# Mutations in a minibinder against the large T antigen helicase domain

A phenylalanine near the end of a target helix stands out at this site, because both helices of the starting minibinder rest against it. The target is the SF3 helicase domain of large T antigen from B-lymphotropic polyomavirus. All structures here are computed, and every statement about binding is a prediction drawn from a modelled interface, not a measurement.

Target sequence: NSWDVFQNILQLITTSQPKKRNVLIKGPINSGKTTLASAFMHFFDGKALNINCPADKLSFELGCAIDQFCVLLDDVKGQITLNKHLQPGQGVNNLDNLRDHLDGTIKVNLEKKHVNKRSQIFPPVIMTMNEYLLPPTIGVRFALHLHLKPKAYLKQSLEKS

Starting binder, 63 residues: NRRARHRRILKDARELVPEIQPQAAKAMEALEGSDDPEEAEREYERFFDQIIEDLLKRPRRRR

Co-folded model of the target and the binder:
């Protein structure tokens, strides 16, 4: 039920167990997913990263995760079908290179400009995305999948039934 | 400094969980008392809004 889901988000992020710590929030526009994710980032004093960027810029975005309690991957772009590949530097494609980061089992190299590189466990991740398809190899790295609906969507579905 | 910040976040999270649990129990009782899908949706939306409010106003119990 929805109450257990919210408690589970807090528990996953705060305990940050390897392979059992990341949260995916999917939903259409106007579902409240960004509002919810932003509220959690305010609470956790977390950092939003943009991975809808070219692959050669990705390492600098990831460096912003240094010393963060958790990070938000907001509005990650995907494909409508699993049969098409995103262009290099589009959201979901960048996640293919981040399996160790998402797993949280080993330290990864993070770097910022003007700062020595650092090896650390990547922080737990909250990710938001629209109703894009997500490859199963990425999906398994998120211990909780939350699907939000728009407030008017349920009434529309009931009226059609 | 980082360690102190993270300890504070963890303390706030531990304090928030027991505040949510009574609200969840109250919402569950309302849902079980009603077999109406519209009432269930309204209770979900109230809880959703309340959780967002509580997350944004932390630490509320420290006042």
């Amino acid at each position: 039920n929805s109450w257990d889901v919210f408690q589970n988000i807090l528990q996953l992020i705060t305990t940050s167990q390897p392979k059992k710590r990341n949260v995916l929030i999917k939903g259409p526009i106007n579902s409240g997913k960004t509002t919810l994710a932003s509220a959690f980032m305010h609470f956790f004093d977390g950092k939003a990263l943009n991975i809808n960027c070219p692959a050669d810029k990705l390492s600098f975005e990831l460096g912003c995760a240094i010393d963060q309690f958790c990070v938000l991957l907001d509005d990650v772009k995907g494909q409508i079908t699993l049969n098409k590949h995103l262009q290099p530097g589009q959201g979901v494609n960048n996640l293919d290179n981040l399996r160790d980061h998402l797993d949280g089992t080993i330290k990864v190299n993070l770097e910022k400009k003007h700062v020595n590189k650092r090896s650390q466990i990547f922080p737990p991740v909250i990710m938001t995305m629209n109703e894009y398809l997500l490859p199963p190899t990425i999906g398994v790295r998120f211990a909780l999948h939350l699907h939000l609906k728009p407030k008017a969507y349920l009434k529309q579905s009931l009226e059609k039934s | 400094n980082r360690r102190a910040r993270h300890r504070r976040i963890l303390k706030d999270a531990r304090e928030l969980v027991p505040e949510i649990q009574p609200q969840a129990a109250k919402a569950m009782e309302a849902l079980e008392g009603s077999d109406d899908p519209e009432e269930a949706e309204r209770e979900y939306e109230r809880f959703f809004d309340q959780i967002i409010e509580d997350l944004l106003k932390r630490p509320r119990r420290r006042r």

That phenylalanine is target Phe43. It belongs to a largely nonpolar surface that includes target Trp3, Phe6, Leu36 and Phe69, with Asp45, Asp67 and Lys151 in nearby loops. Each step mutates the baseline, meaning the best design so far, and is compared with it. Mutated positions always belong to the binder.

## Step 1: Tyr44 to Leu and Leu55 to Phe

Changing Tyr44 to Leu and Leu55 to Phe makes the design rank far worse. In the baseline, both lie on helix 2, with Tyr44 against target Ser2 and Leu55 against target Ala39, Phe40 and Phe43. The variant has no reliable pose. A rigid ring may crowd the space at position 55, but the two mutations cannot be separated. Neither is kept.

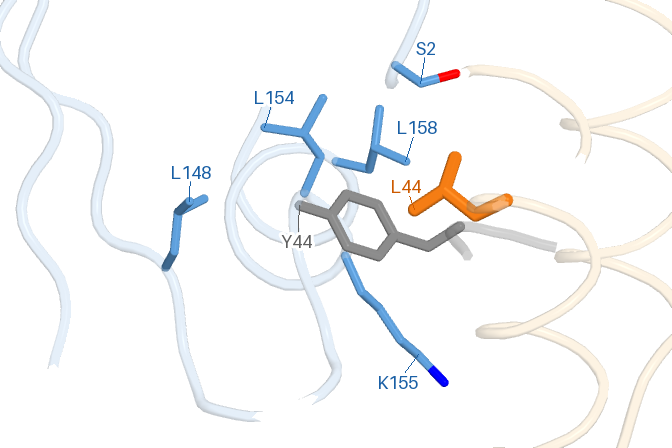
Tyr44 to Leu near target Ser2 and Leu148, with the old side chain in gray, the new one in orange and target residues in blue. Each close-up shows one of several predicted models, with close polar atoms joined by dashes; the discussion ignores those that don't recur across predictions.

## Step 2: Phe48 to Asn and Leu55 to Ile

Phe48 to Asn with Leu55 to Ile is predicted to be tolerated, ranking about level with the baseline. Asn48 trades the ring's contacts with target Phe6, Leu36 and Leu148 for one with target Ser2, and Ile55 has no lasting partner. Binder Tyr44, Glu45 and Phe47 also lose contacts. In return, binder Ala13 reaches target Leu10 and binder Asp49 forms a salt bridge with target Lys151, which may offset the losses. The baseline stays.

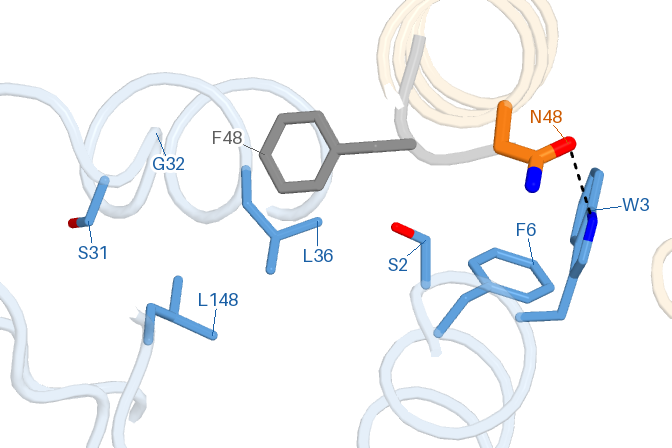
Phe48 to Asn among target Ser2, Phe6, Leu36 and Leu148.

## Step 3: Ala27 to Ile

With Ala27 to Ile, the design is expected to be a much weaker binder. Ala27, on helix 1, makes no consistent contact with the target, so lost contacts do not explain why the variant cannot be placed confidently. The larger, branched side chain may disturb the binder's own packing. Alanine remains.

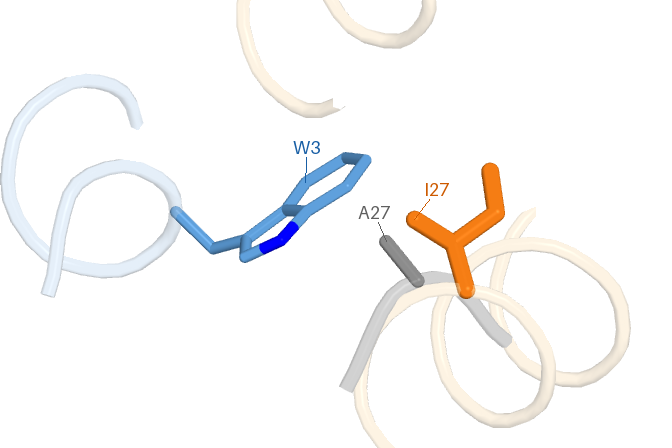
Ala27 to Ile, overlaid on the baseline pose, with target Trp3.

## Step 4: Ile9 to Met and Asp12 to Met

The pairing of Ile9 to Met and Asp12 to Met is predicted to be highly damaging. On helix 1, Ile9 sits against target Phe44 and Phe69, and Asp12 against target Phe43. Methionine is a plausible partner for aromatic rings, yet no dependable complex emerges. Its flexibility may define this surface less well, although either mutation could be responsible. Both are dropped.

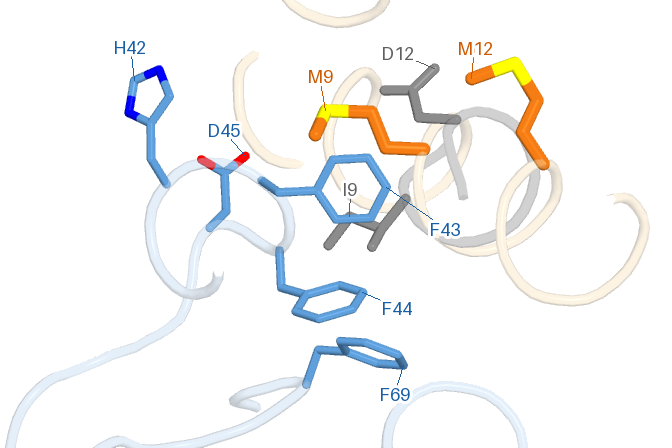
Ile9 to Met and Asp12 to Met beside target Phe43, Phe44 and Phe69.

## Step 5: Glu45 to Ile

Glu45 to Ile is predicted to bind far worse. The glutamate, on helix 2, lies against target Lys151, while the isoleucine variant has no well-defined pose. The baseline shows no salt bridge between these two residues, but an acidic side chain probably suits the lysine's surroundings better than a branched hydrocarbon. Glu45 is retained.

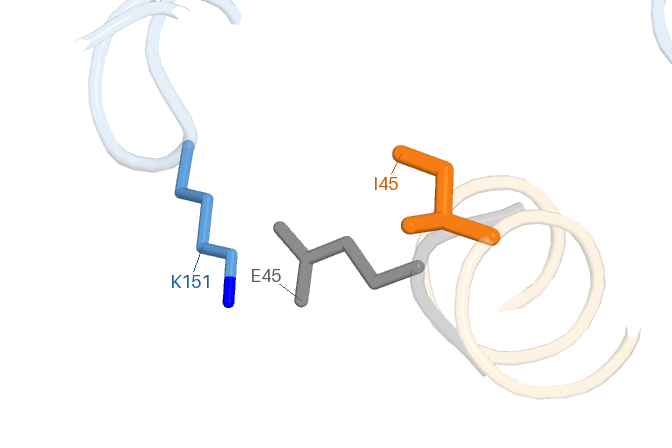
Glu45 to Ile, overlaid on the baseline pose, next to target Lys151.

## Step 6: Ile9 to Met and Arg58 to Tyr

Combining Ile9 to Met with Arg58 to Tyr gives a design that ranks worse. The baseline has Ile9 on target Phe44 and Phe69, and Arg58, late in helix 2, on target Phe43. The variant's placement is uncertain. Met9 has now appeared in two unfavorable pairs, which casts suspicion on it without isolating it. The baseline is unchanged.

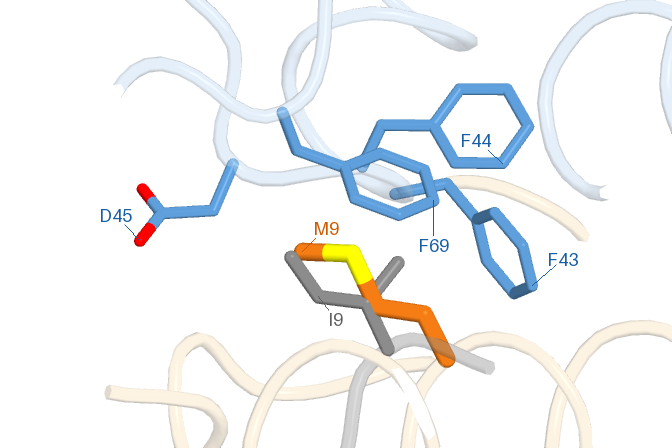
Ile9 to Met near target Phe43, Phe44 and Phe69.

## Step 7: Tyr44 to Arg and Phe48 to Tyr

Tyr44 to Arg together with Phe48 to Tyr is predicted to be advantageous. Arg44 only grazes target Ser2, where the tyrosine had rested. Tyr48 takes up that contact and keeps target Leu36, though it leaves target Phe6 and Leu148. Binder Asp49 gains a salt bridge to target Lys151, and binder Ile52 reaches target Ala39. These changes suggest that helix 2 settles slightly differently, with tyrosine suiting a partly polar spot. Neither mutation can be credited alone, and both enter the baseline.

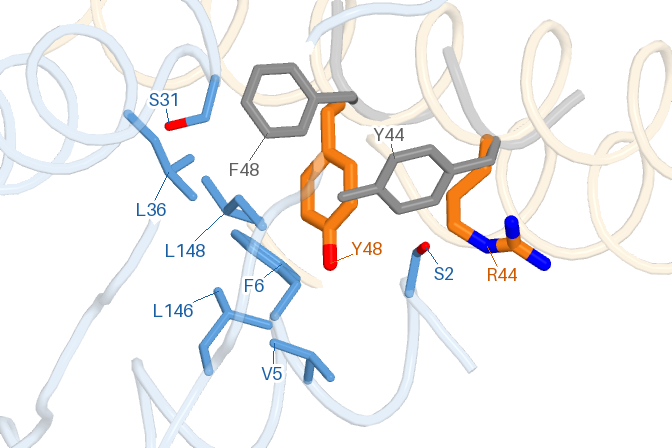
Phe48 to Tyr and Tyr44 to Arg, with target Ser2, Phe6, Leu36 and Leu148.

## Step 8: His6 to Phe and Ala24 to Phe

With His6 to Phe and Ala24 to Phe, both on helix 1, the design is predicted to bind better. Binder Phe6 gives up the histidine's hydrogen bond to the backbone of target Asp67 and lies along target Asp67, Gln68 and Phe69. Phe24 meets target Trp3, as the alanine did, but offers a whole ring to the indole. Greater burial of nonpolar surface is a plausible reason, though each ring's share is unknown. Both are carried forward.

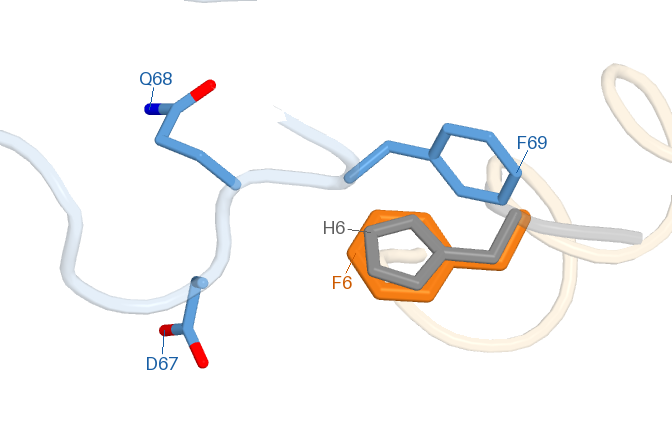
His6 to Phe beside target Asp67, Gln68 and Phe69.

## Step 9: Val17 to Leu and Ile51 to Val

Val17 to Leu plus Ile51 to Val ranks far worse. In this baseline, Val17 on helix 1 touches target Trp3, whereas Leu17 meets target Gln7 and Leu10. On helix 2, Val51 still reaches target Phe6, with one carbon fewer than isoleucine. Binder Tyr48 loses a contact that the baseline makes with target Leu148. The fit around the target's first helix seems sensitive to side-chain shape even when the chemistry stays nonpolar. The pair is discarded.

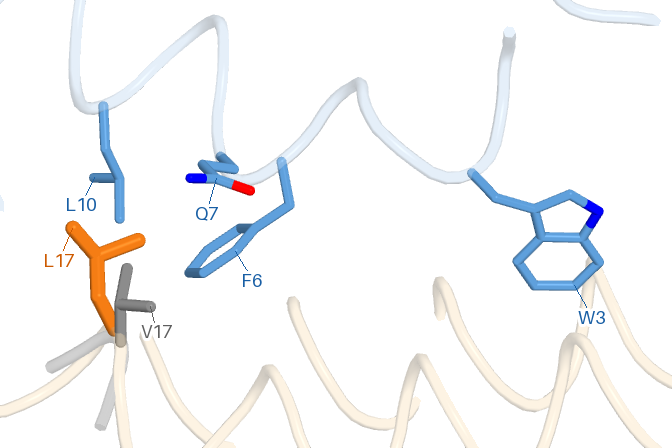
Val17 to Leu among target Trp3, Phe6, Gln7 and Leu10.

## Step 10: Phe6 to His and Phe47 to Tyr

Reverting Phe6 to His while changing Phe47 to Tyr is expected to give a far weaker binder. His6 hydrogen-bonds to the backbone of target Asp67 and Phe69 and still touches the Phe69 side chain, but no longer packs along target Asp67 and Gln68. Tyr47, on helix 2, loses the phenylalanine's hold on target Ser2 and Trp3, perhaps because its hydroxyl fits poorly there. Binder Arg5 gains packing with target Asp45, and binder Met28 leaves target Asn1. The added hydrogen bonds apparently fail to compensate, and both phenylalanines stay.

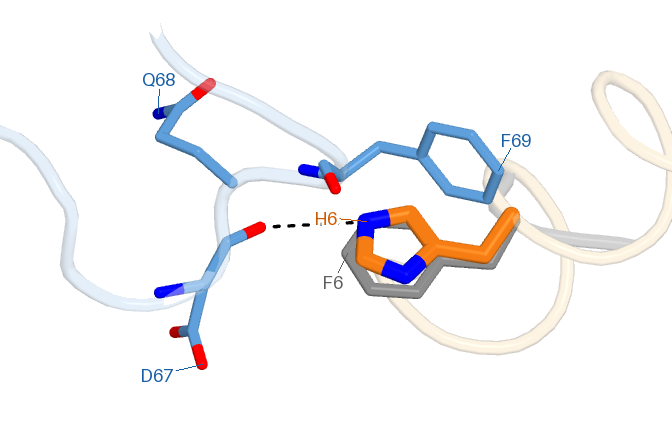
Phe6 to His beside target Asp67, Gln68 and Phe69.

## Step 11: Tyr48 to Gly and Leu56 to Phe

A large loss of predicted binding follows Tyr48 to Gly and Leu56 to Phe. Tyr48 had covered target Ser2, Leu36 and Leu148. Leu56 had touched target Ala39 and His42, with a backbone hydrogen bond to the latter. No credible pose remains. Glycine removes a side chain and tends to destabilize helices, while phenylalanine adds bulk, so either could contribute. Neither is adopted.

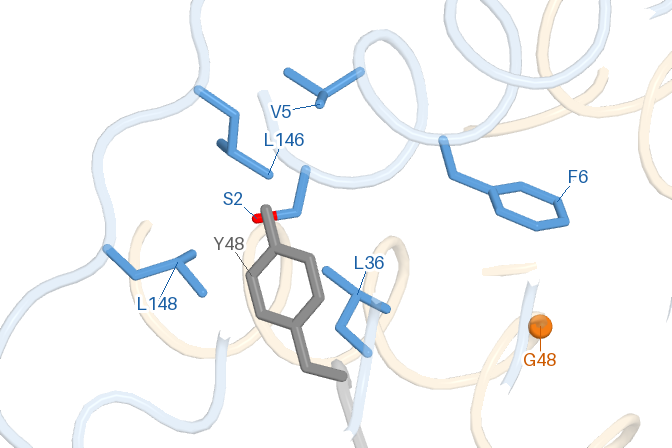
Tyr48 to Gly, overlaid on the baseline pose, with target Ser2, Leu36 and Leu148.

## Step 12: Leu55 to Tyr and Arg58 to Ser

The variant carrying Leu55 to Tyr and Arg58 to Ser ranks far below the baseline. Leu55 at this stage sits among target Phe6, Ala39, Phe40 and Phe43, and Arg58 also leans on target Phe43. The new complex is too uncertain to interpret. Tyrosine may be too large for the leucine's place, and serine too short to cover the target ring. The baseline holds.

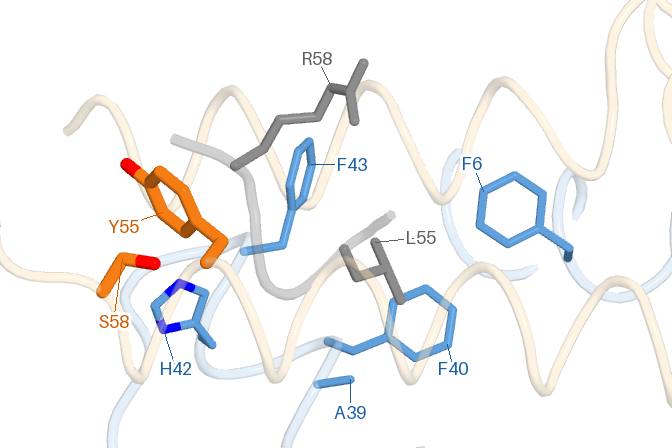
Leu55 to Tyr and Arg58 to Ser, overlaid on the baseline pose, near target Ala39, Phe40 and Phe43.

## Step 13: Phe24 to Tyr and Leu55 to Lys

Phe24 to Tyr with Leu55 to Lys is predicted to be severely damaging. The first adds a hydroxyl to the ring against target Trp3, and the second brings a charge toward target Phe6, Phe40 and Phe43. The model finds no convincing pose. Burying lysine among aromatic rings is the likelier cost, though it is not tested alone. Both are left behind.

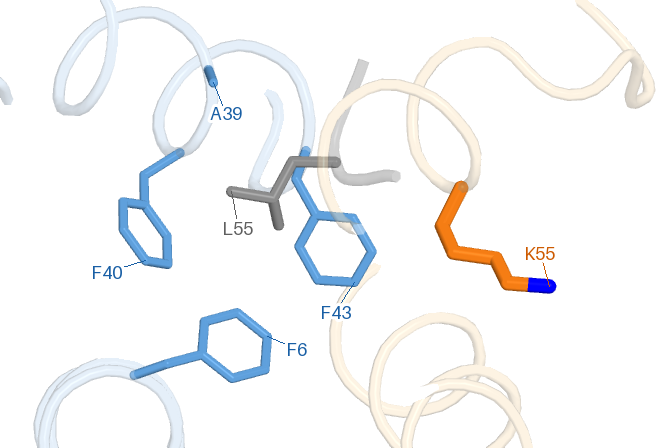
Leu55 to Lys, overlaid on the baseline pose, among target Phe6, Ala39, Phe40 and Phe43.

## Step 14: Arg44 to Phe and Pro59 to Thr

After Arg44 to Phe and Pro59 to Thr, the design is predicted to bind much worse. Arg44 only brushes target Ser2, Leu148 and Lys149, and Pro59 is similarly marginal at target His42 and Phe43. Such light contacts do not account for the loss of a reliable pose. Proline may help to shape the end of helix 2, or position 44 may prefer some polarity. The pair is not kept.

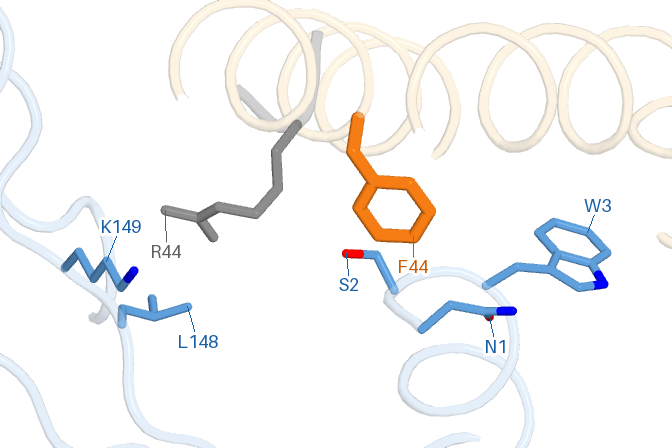
Arg44 to Phe, overlaid on the baseline pose, near target Ser2, Leu148 and Lys149.

## Step 15: Arg58 to Trp

Arg58 to Trp is expected to make a stronger binder. Both side chains contact target Phe43, but the indole offers a broader nonpolar face. Farther along the interface, binder Phe47 gains target Phe6 and binder Tyr48 gains target Leu146, suggesting that helix 2 seats more closely. Tyrosine here ranked worse in step 6, but it came with Met9, so that result does not count clearly against aromatic rings. Trp58 joins the baseline.

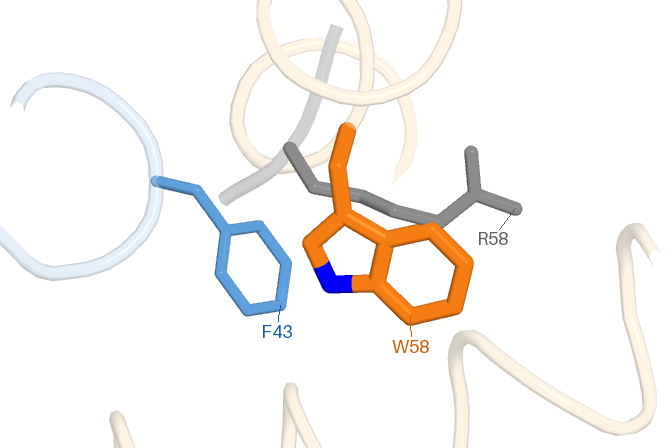
Arg58 to Trp against target Phe43.

## Step 16: Leu56 to Phe

On its own, Leu56 to Phe ranks far worse. Leucine fits against target Ala39 and His42 while its backbone hydrogen-bonds to the histidine, and the phenylalanine variant cannot be positioned with confidence. The ring is probably too bulky for this close approach. This mutation could also explain step 11, leaving the effect of Gly48 unresolved. Leu56 stays.

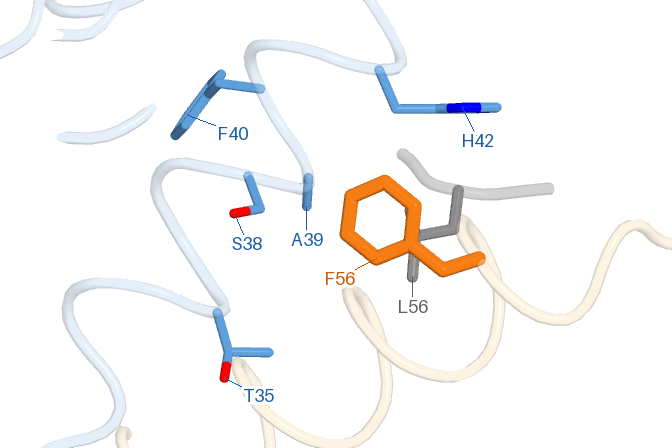
Leu56 to Phe, overlaid on the baseline pose, near target Ala39 and His42.

## The final design and what the predictions favor

The best design is the baseline from step 15, which carries His6 to Phe, Ala24 to Phe, Tyr44 to Arg, Phe48 to Tyr and Arg58 to Trp. It ranks far better than the start, and its interface is modelled with confidence.

Final binder: NRRARFRRILKDARELVPEIQPQFAKAMEALEGSDDPEEAERERERFYDQIIEDLLKWPRRRR

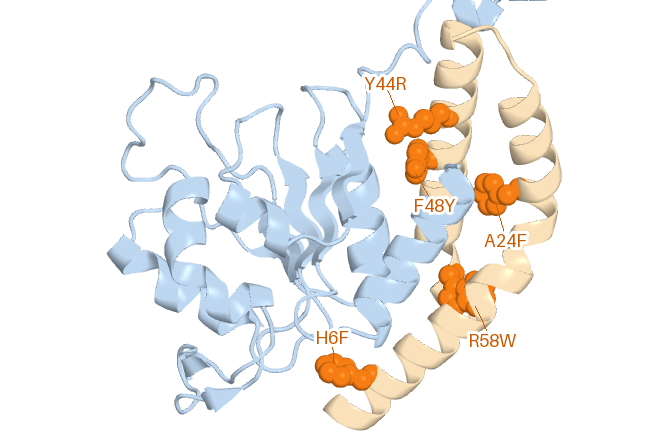
The final complex, with the target in pale blue, the binder in pale orange and side chains that differ from the start as orange spheres.

The predictions favor aromatic side chains against the target's own rings: binder Trp58 at target Phe43, binder Phe6 at target Phe69, and binder Phe24 and Phe47 at target Trp3. Binder Tyr48 covers target Leu36, Leu146 and Leu148, although asparagine there is tolerated in one pairing. Among the retained mutations, only Trp58 is shown to help by itself.

Between these rings, the models prefer the original aliphatic residues of the binder: Ile9, Val17, Ile51, Leu55 and Leu56. At the edges they retain charge. Binder Arg2 and Arg5 pair with target Asp67 and Asp45, binder Glu45 and Asp49 meet target Lys151, and binder Arg44 hydrogen-bonds to the backbone of target His147.

The clearest changes to avoid, each predicted to be damaging alone, are isoleucine at binder position 27 or 45 and phenylalanine at 56. Methionine at 9 and a ring or charge at 55 also appear unfavorable, though that evidence comes only from paired mutations.